# Shaping a nanobody against a bacterial CoA-binding domain

The target was a CoA-binding domain-containing protein from an unclassified bacterium. The site spanned two helical stretches and the loops beside them.

Target sequence: MTAQDILRTKKTFAVVGATPDPWKYGYEVLATLIEAGYTVLPINPKYPEIEGIRCYASLADLPQKPEVVISALAPANTERVVEKVQELGIELLWMPPGCWSEEAVKKCEAIGQPFIYDVCPIGTLKMMQRGSEQK

Starting nanobody: QVKLQQSGGGLVQPGGSLRLSCAASESIIFTQISGWYRQAPGNQRELVATILILGGTKYADSVKGRFTISRDNAKNTVYLQMNNLEPGDTAVYYCNLLRRSAFGGPEEYWGQGTQVTVSS

Backbone model:
């Protein structure tokens, strides 16, 4: 399943490492996917909300199970998310550029967690919109 | 290269209202910060208002309660509603879009400027 296929077929996302800082990747992913029309649940224990959107302390606290979890965390922190995602039965873990390590990928493989890595969801959205506009 | 086209300025009496528009050539859902600046003759350009993708706003103290920044993603347009205008609001107004580049640094785009004149 490609990044485009995921964005065309999945509707509910969670972003681990969401943040209120507009220059951080976690804000960019959260905000852009929301404005593109997806349901996106932000996760960061530091913040009770981000610009009026309720933010959850952990994946286990979510009011609904997302189809996809996107890690906007540094590689070492993403490694800690892999087991939680699998334990909760999340269909797909998405680890964008800068948010994955070989250790995180090996862990996904070892425990059978479906994943995609090293592809940016925002860059994929940009390409999808440009292709649509040119047709 | 995002192109910005401004409209909506003009001459108005004190207490009047104007709405400025800034239409972008590309989708604004990828724009982290949208803003309005103004520059009066003899002064430095100053920030008037900003709006984030998710709708968070900030205003200069001199315009709070009178000006409202907003955006319409479907029209790729940022607005500045200016109410209860004062002679001190006379300036050229510029819209500005800040995007996060593929390399993480800021990309900055400016509109051409729109004159607003408040006089009796």
């Amino acid at each position: 399943m490609t990044a485009q296929d995921i964005l065309r077929t999945k509707k509910t996302f969670a972003v681990v490492g969401a943040t209120p800082d507009p220059w951080k990747y976690g804000y960019e992913v959260l905000a852009t996917l929301i404005e593109a029309g997806y349901t996106v649940l932000p996760i960061n224990p530091k913040y009770p909300e981000i610009e009026g959107i309720r933010c959850y302390a952990s994946l286990a606290d979510l009011p609904q199970k997302p189809e996809v979890v996107i890690s906007a965390l540094a590689p070492a922190n993403t490694e800690r998310v892999v087991e939680k995602v699998q334990e909760l039965g999340i269909e797909l873990l998405w680890m964008p550029p800068g948010c994955w390590s070989e250790e995180a990928v090996k862990k996904c493989e070892a425990i059978g967690q479906p994943f995609i890595y090293d592809v940016c969801p925002i860059g994929t959205l940009k390409m999808m919109q440009r292709g649509s506009e040119q047709k | 290269q995002v192109k910005l086209q401004q409209s909506g300025g003009g001459l108005v009496q004190p207490g009047g209202s104007l709405r400025l528009s800034c239409a972008a050539s590309e989708s604004i859902i990828f724009t982290q910060i949208s803003g309005w600046y103004r520059q009066a003759p003899g002064n430095q350009r100053e920030l008037v208002a900003t709006i984030l993708i998710l709708g968070g706003t900030k205003y200069a103290d001199s315009v709070k309660g009178r000006f409202t920044i907003s955006r319409d993603n479907a029209k790729n347009t940022v607005y500045l509603q200016m109410n209860n205008l004062e002679p001190g609001d006379t300036a050229v107004y510029y819209c500005n879009l800040l995007r996060r580049s593929a390399f993480g640094g800021p990309e900055e785009y400016w509109g051409q400027g729109t004159q607003v004149t408040v006089s009796s």

Numbering ran sequentially along each chain, without an antibody scheme. Every structure and binding outcome here came from computation, not measurement.

At the start, the binder's CDR1 reached across both target helices, CDR2 lay near target Tyr27 and Glu51, and CDR3 met target Trp23. All mutations were in the binder, and each variant was compared with the working design, the best so far.

## 1. Positions 33 and 106

We began with p.Ile33Val + p.Pro106Ile, which was predicted to bind better. In CDR1, the shorter valine kept target Trp23 but released Pro22. In CDR3, isoleucine took over proline's packing on that tryptophan. Binder Ile53 also gained a backbone hydrogen bond to target Tyr27. Neither mutation could take sole credit, and both entered the working design.

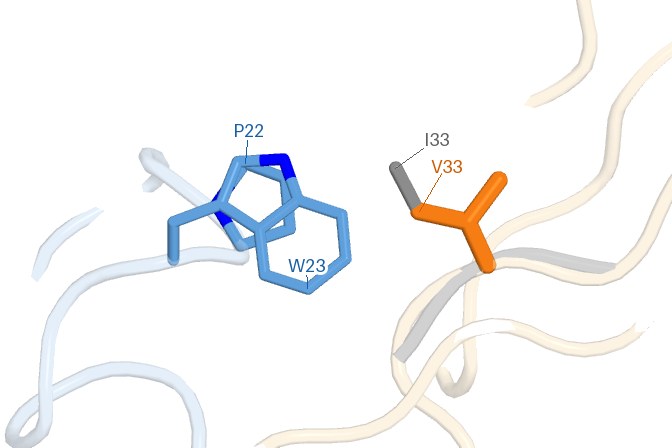
p.Ile33Val beside target Pro22 and Trp23, with the old side chain gray, the new one orange and target residues blue. The close-ups each come from a single predicted structure, whose polar contacts are dashed; a bond that most other predictions lack is treated as absent in the text.

## 2. Position 30

With p.Phe30Arg, computed binding fell sharply. This CDR1 phenylalanine had packed against target Thr32, Ile122, Leu125, Lys126 and Gln129; with arginine, the model could not place the binder reliably. A positive charge probably suited neither the hydrophobic patch nor its neighboring lysine.

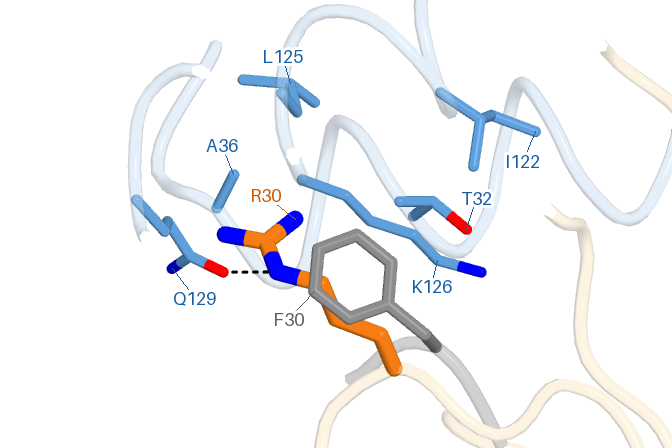
p.Phe30Arg among target Thr32, Ile122, Leu125 and Lys126.

## 3. Position 52

In CDR2, p.Leu52Tyr was predicted to bind much worse. Leucine had touched target Pro22 and Glu51, whereas tyrosine kept only Pro22. Binder Ile29 also lost its backbone hydrogen bond to target Thr32, suggesting that the larger ring shifted the fit.

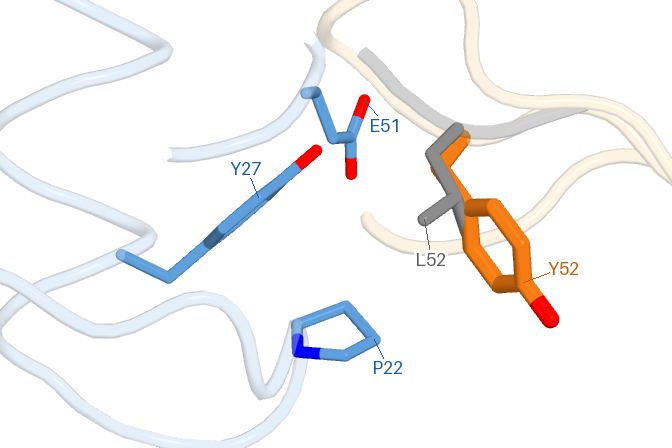
p.Leu52Tyr near target Pro22, Tyr27 and Glu51.

## 4. Positions 27 and 100

The p.Ser27Asn + p.Arg100Gln variant was far less likely to bind, by the model. Asparagine turned a glancing CDR1 contact with target Gln129 into a hydrogen bond. But in CDR3, neutral glutamine gave up arginine's salt bridge to target Glu28 and hydrogen bond to the Trp23 backbone, plausibly the greater loss.

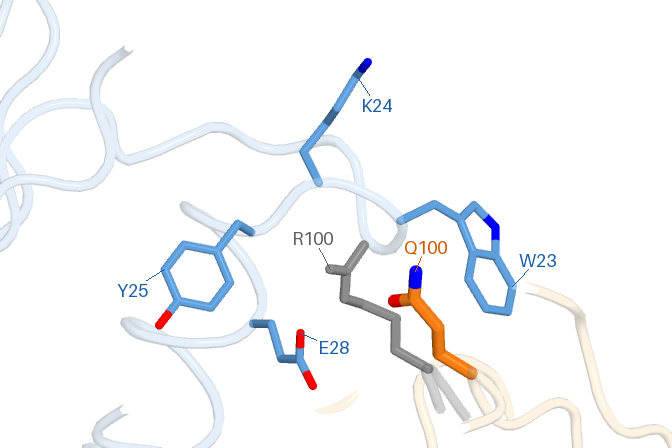
p.Arg100Gln beside target Trp23 and Glu28.

## 5. Positions 33 and 54

Next, p.Val33Thr + p.Leu54Phe was predicted to diminish binding greatly. No dependable pose emerged. In CDR2, leucine had nestled among the target's Tyr27, Ala31, Ile34, Glu51 and Ile53. Phenylalanine may have crowded that space, or threonine's hydroxyl may have suited target Trp23 poorly.

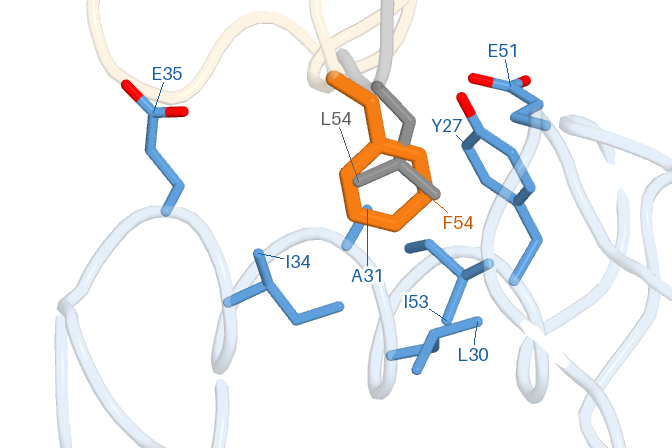
p.Leu54Phe among target Tyr27, Ala31, Ile34 and Ile53.

## 6. Positions 32 and 98

Computed binding dropped steeply with p.Gln32His + p.Leu98Arg. The CDR1 glutamine had rested on target Pro22 and Trp23, and the CDR3 leucine on Trp23. The new pose was too uncertain to reveal which mutation mattered.

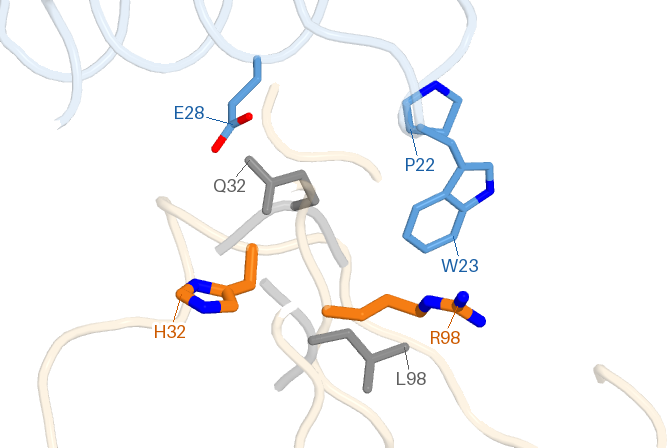
p.Gln32His + p.Leu98Arg around target Pro22, Trp23 and Glu28.

## 7. Position 98

Alone, p.Leu98Arg was predicted to boost binding. Arginine still packed on target Trp23, where its cationic tip might favor the aromatic ring, and binder Glu26 gained a salt bridge to target Arg130. This implicated histidine, alone or together with arginine, in the previous result. Arg98 joined the working design.

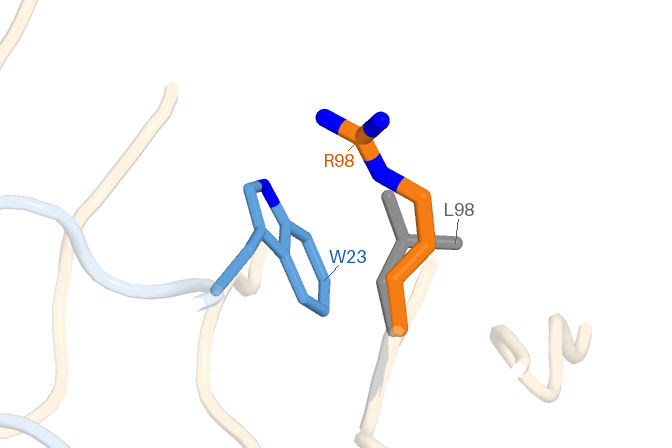
p.Leu98Arg beside target Trp23.

## 8. Position 27

By the model, p.Ser27Arg made binding far less likely. Where serine had grazed target Gln129 and Glu133, arginine formed a salt bridge with Glu133. However, binder Glu26 lost target Arg130, and binder Ile29 lost target Thr32. The new charge pair apparently came at the expense of CDR1's existing fit.

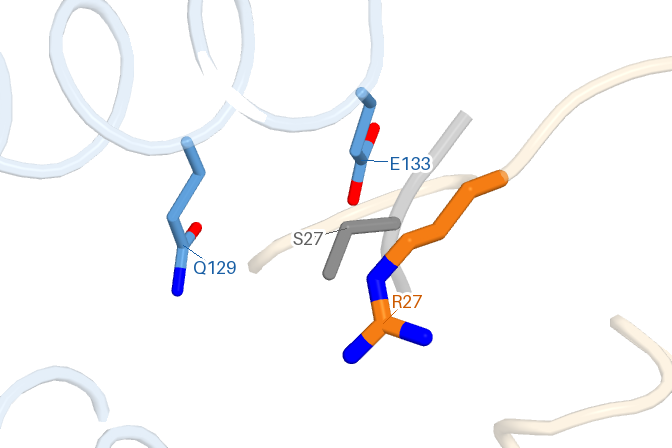
p.Ser27Arg near target Gln129 and Glu133.

## 9. Positions 26 and 53

The pair p.Glu26Trp + p.Ile53Met was predicted to bind far worse. Tryptophan surrendered the salt bridge to target Arg130 and found no lasting partner. In CDR2, methionine traded packing on target Glu35 for Thr32, while binder Ile29 lost target Thr32 and Ala36. Either mutation could have been responsible.

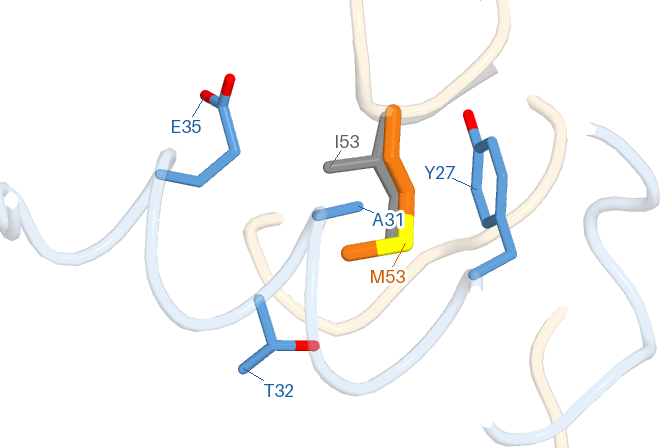
p.Ile53Met among target Tyr27, Ala31, Thr32 and Glu35.

## 10. Positions 30 and 33

With p.Phe30Tyr + p.Val33Ile, computed binding stayed about level. Tyrosine left target Ile122 but reached Glu35 and Ala36, and isoleucine regained target Pro22. Binder Ile29 lost its hold on target Thr32, while binder Gln32 gained a hydrogen bond there, perhaps compensating. The working design stayed unchanged.

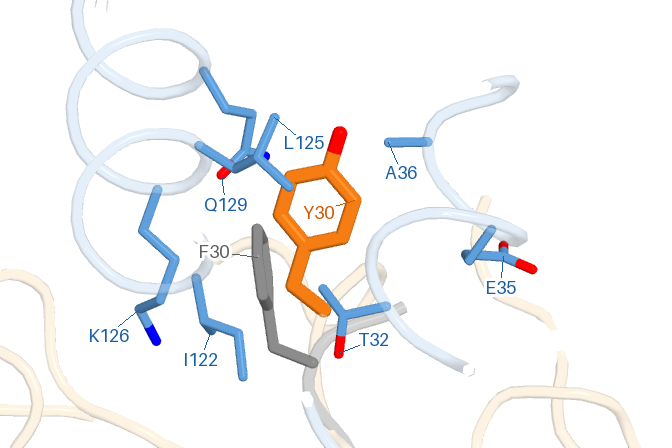
p.Phe30Tyr among target Thr32, Ala36, Ile122 and Leu125.

## 11. Positions 29 and 33

The model rated p.Ile29Val + p.Val33Asn much less likely to bind. It left the binder's position unresolved. Isoleucine had covered target Thr32, Glu35 and Ala36, and valine had touched target Trp23. Shortening one side chain and making the other polar probably weakened hydrophobic packing.

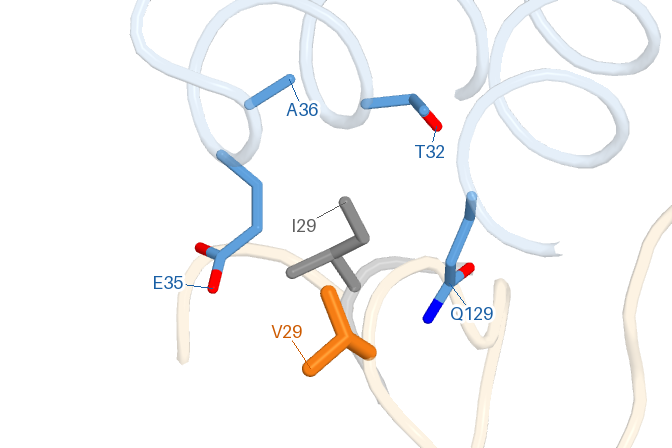
p.Ile29Val near target Thr32, Glu35 and Ala36.

## 12. Positions 55 and 56

Computed binding plunged with p.Gly55Tyr + p.Gly56Tyr. Binder Gly55 had brushed target Glu51, and Gly56 had hydrogen-bonded to it through the backbone. The tyrosines yielded no trustworthy pose, perhaps because this CDR2 turn needed small, flexible residues.

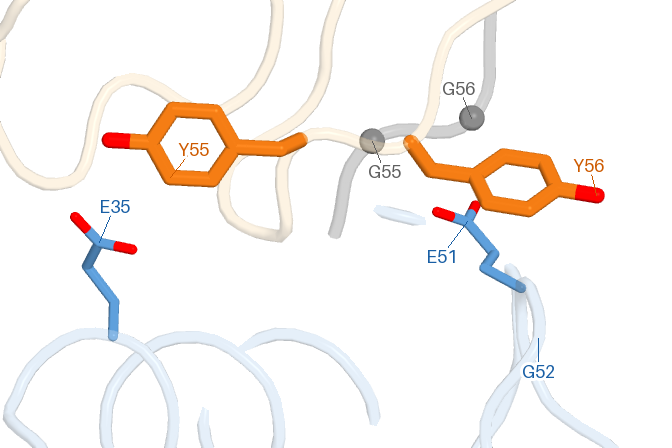
p.Gly55Tyr + p.Gly56Tyr near target Glu35, Glu51 and Gly52.

## 13. Positions 54 and 56

The p.Leu54Lys + p.Gly56Leu variant was predicted to bind much worse. Its docking was uncertain. Lysine would have put a charge into leucine's largely hydrophobic seat, and the added bulk at 56 may have disturbed the backbone bond to target Glu51.

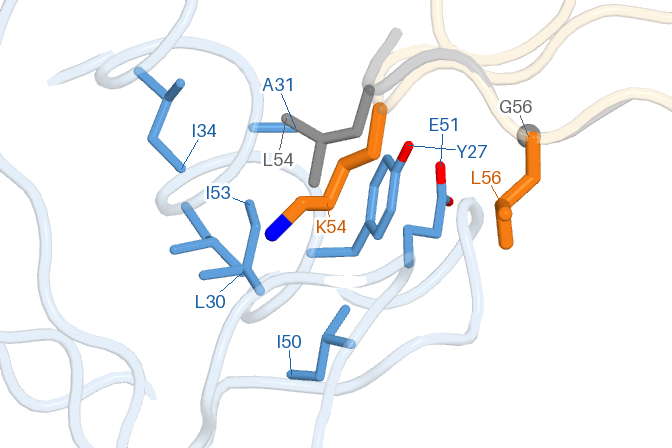
p.Leu54Lys + p.Gly56Leu laid onto the earlier design's pose, near target Tyr27, Ile34 and Glu51.

## 14. Positions 53 and 56

With p.Ile53Leu + p.Gly56Ala, computed binding went up. Leucine stopped packing on target Tyr27 but kept the backbone hydrogen bond to it, along with contacts to Ala31 and Glu35. Alanine preserved the bond to target Glu51 and added packing there, suggesting room for a methyl group. Both were carried forward, their separate contributions unknown.

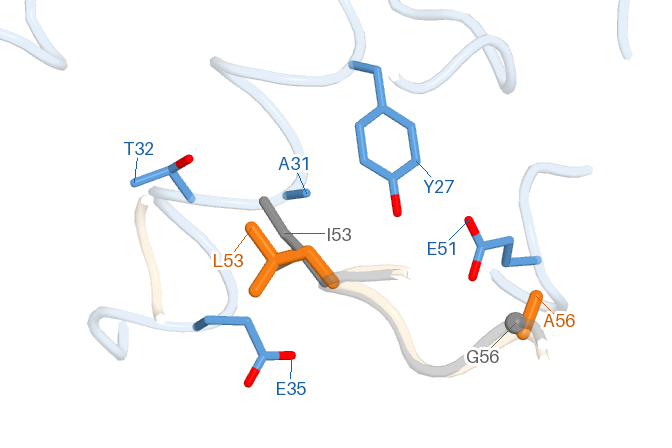
p.Ile53Leu + p.Gly56Ala beside target Tyr27, Ala31, Glu35 and Glu51.

## 15. Positions 26 and 29

Back in CDR1, p.Glu26Pro + p.Ile29Arg was predicted to diminish binding severely. Proline lost the salt bridge to target Arg130. Arginine abandoned isoleucine's packing for hydrogen bonds to target Glu35, Gln129 and Glu133, and binder Phe30 left target Ile122. The new polar contacts seemingly could not replace the old fit.

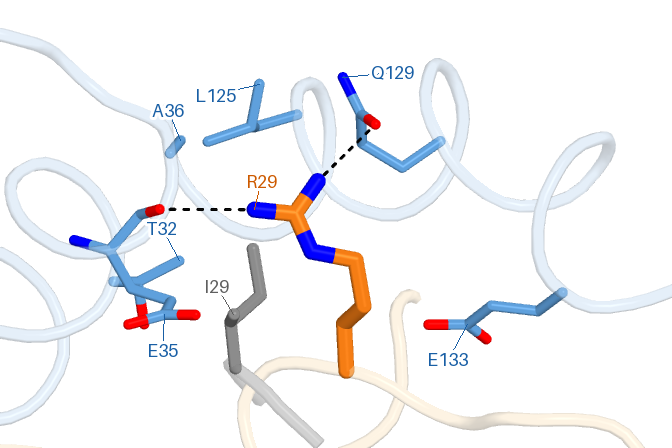
p.Ile29Arg among target Thr32, Glu35, Gln129 and Glu133.

## 16. Positions 53 and 99

For p.Leu53Met + p.Arg99Phe, binding was far less likely, by the model. In CDR3, phenylalanine removed a positive charge close to target Lys126 but made no stable contact. Methionine lost the bond to target Tyr27 and packing on Glu35, while binder Gly55 lost its backbone bond to target Glu51. A loosened CDR2 may have outweighed any relief from repulsion.

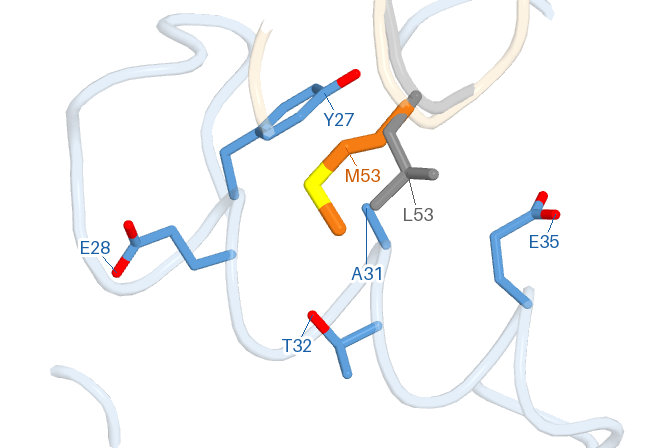
p.Leu53Met near target Tyr27, Ala31, Thr32 and Glu35.

## 17. Positions 52 and 53

The p.Leu52Thr + p.Leu53Arg variant was predicted to bind far worse. Threonine gave up target Pro22 but hydrogen-bonded to Tyr27 and Glu51; arginine added a hydrogen bond to target Thr32 and a salt bridge to Glu35. Meanwhile, binder Phe30 lost target Leu125 and Gln129, so the polar gains may have cost more valuable packing.

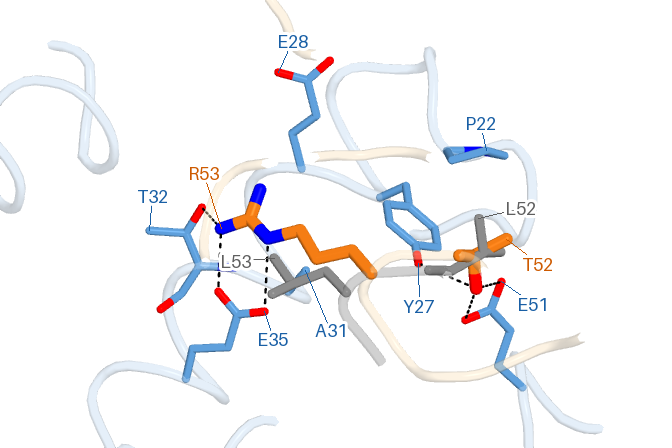
p.Leu52Thr + p.Leu53Arg near target Pro22, Tyr27, Glu35 and Glu51.

## What this target wanted

The best design was variant 14, carrying p.Ile33Val + p.Ile53Leu + p.Gly56Ala + p.Leu98Arg + p.Pro106Ile. It was predicted to bind far better than the starting nanobody, with a confidently modelled interface.

Final nanobody: QVKLQQSGGGLVQPGGSLRLSCAASESIIFTQVSGWYRQAPGNQRELVATILLLGATKYADSVKGRFTISRDNAKNTVYLQMNNLEPGDTAVYYCNLRRRSAFGGIEEYWGQGTQVTVSS

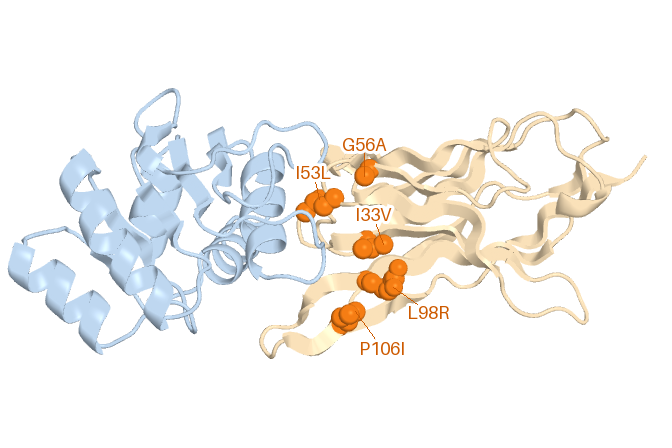
The final complex, with the target pale blue, the binder pale orange and side chains differing from the start as orange spheres.

In CDR1, the predictions favored isoleucine at 29 against target Thr32 and Ala36, and an aromatic ring at 30 against target Leu125 and Lys126. In CDR2, they favored leucines at 52 to 54, spanning target Pro22, Tyr27, Ala31 and Ile34, followed by small residues whose backbones bonded to target Glu51.

Around target Trp23, they favored binder Gln32, a branched hydrophobic residue at 33, Arg98 and Ile106. The preferred charge pairs joined binder Arg100 to target Glu28 and binder Glu26 to target Arg130.

The predictions disfavored charges in the hydrophobic seats, bulky residues in the CDR2 turn, and new polar contacts that displaced established packing, although much of that evidence came from paired mutations.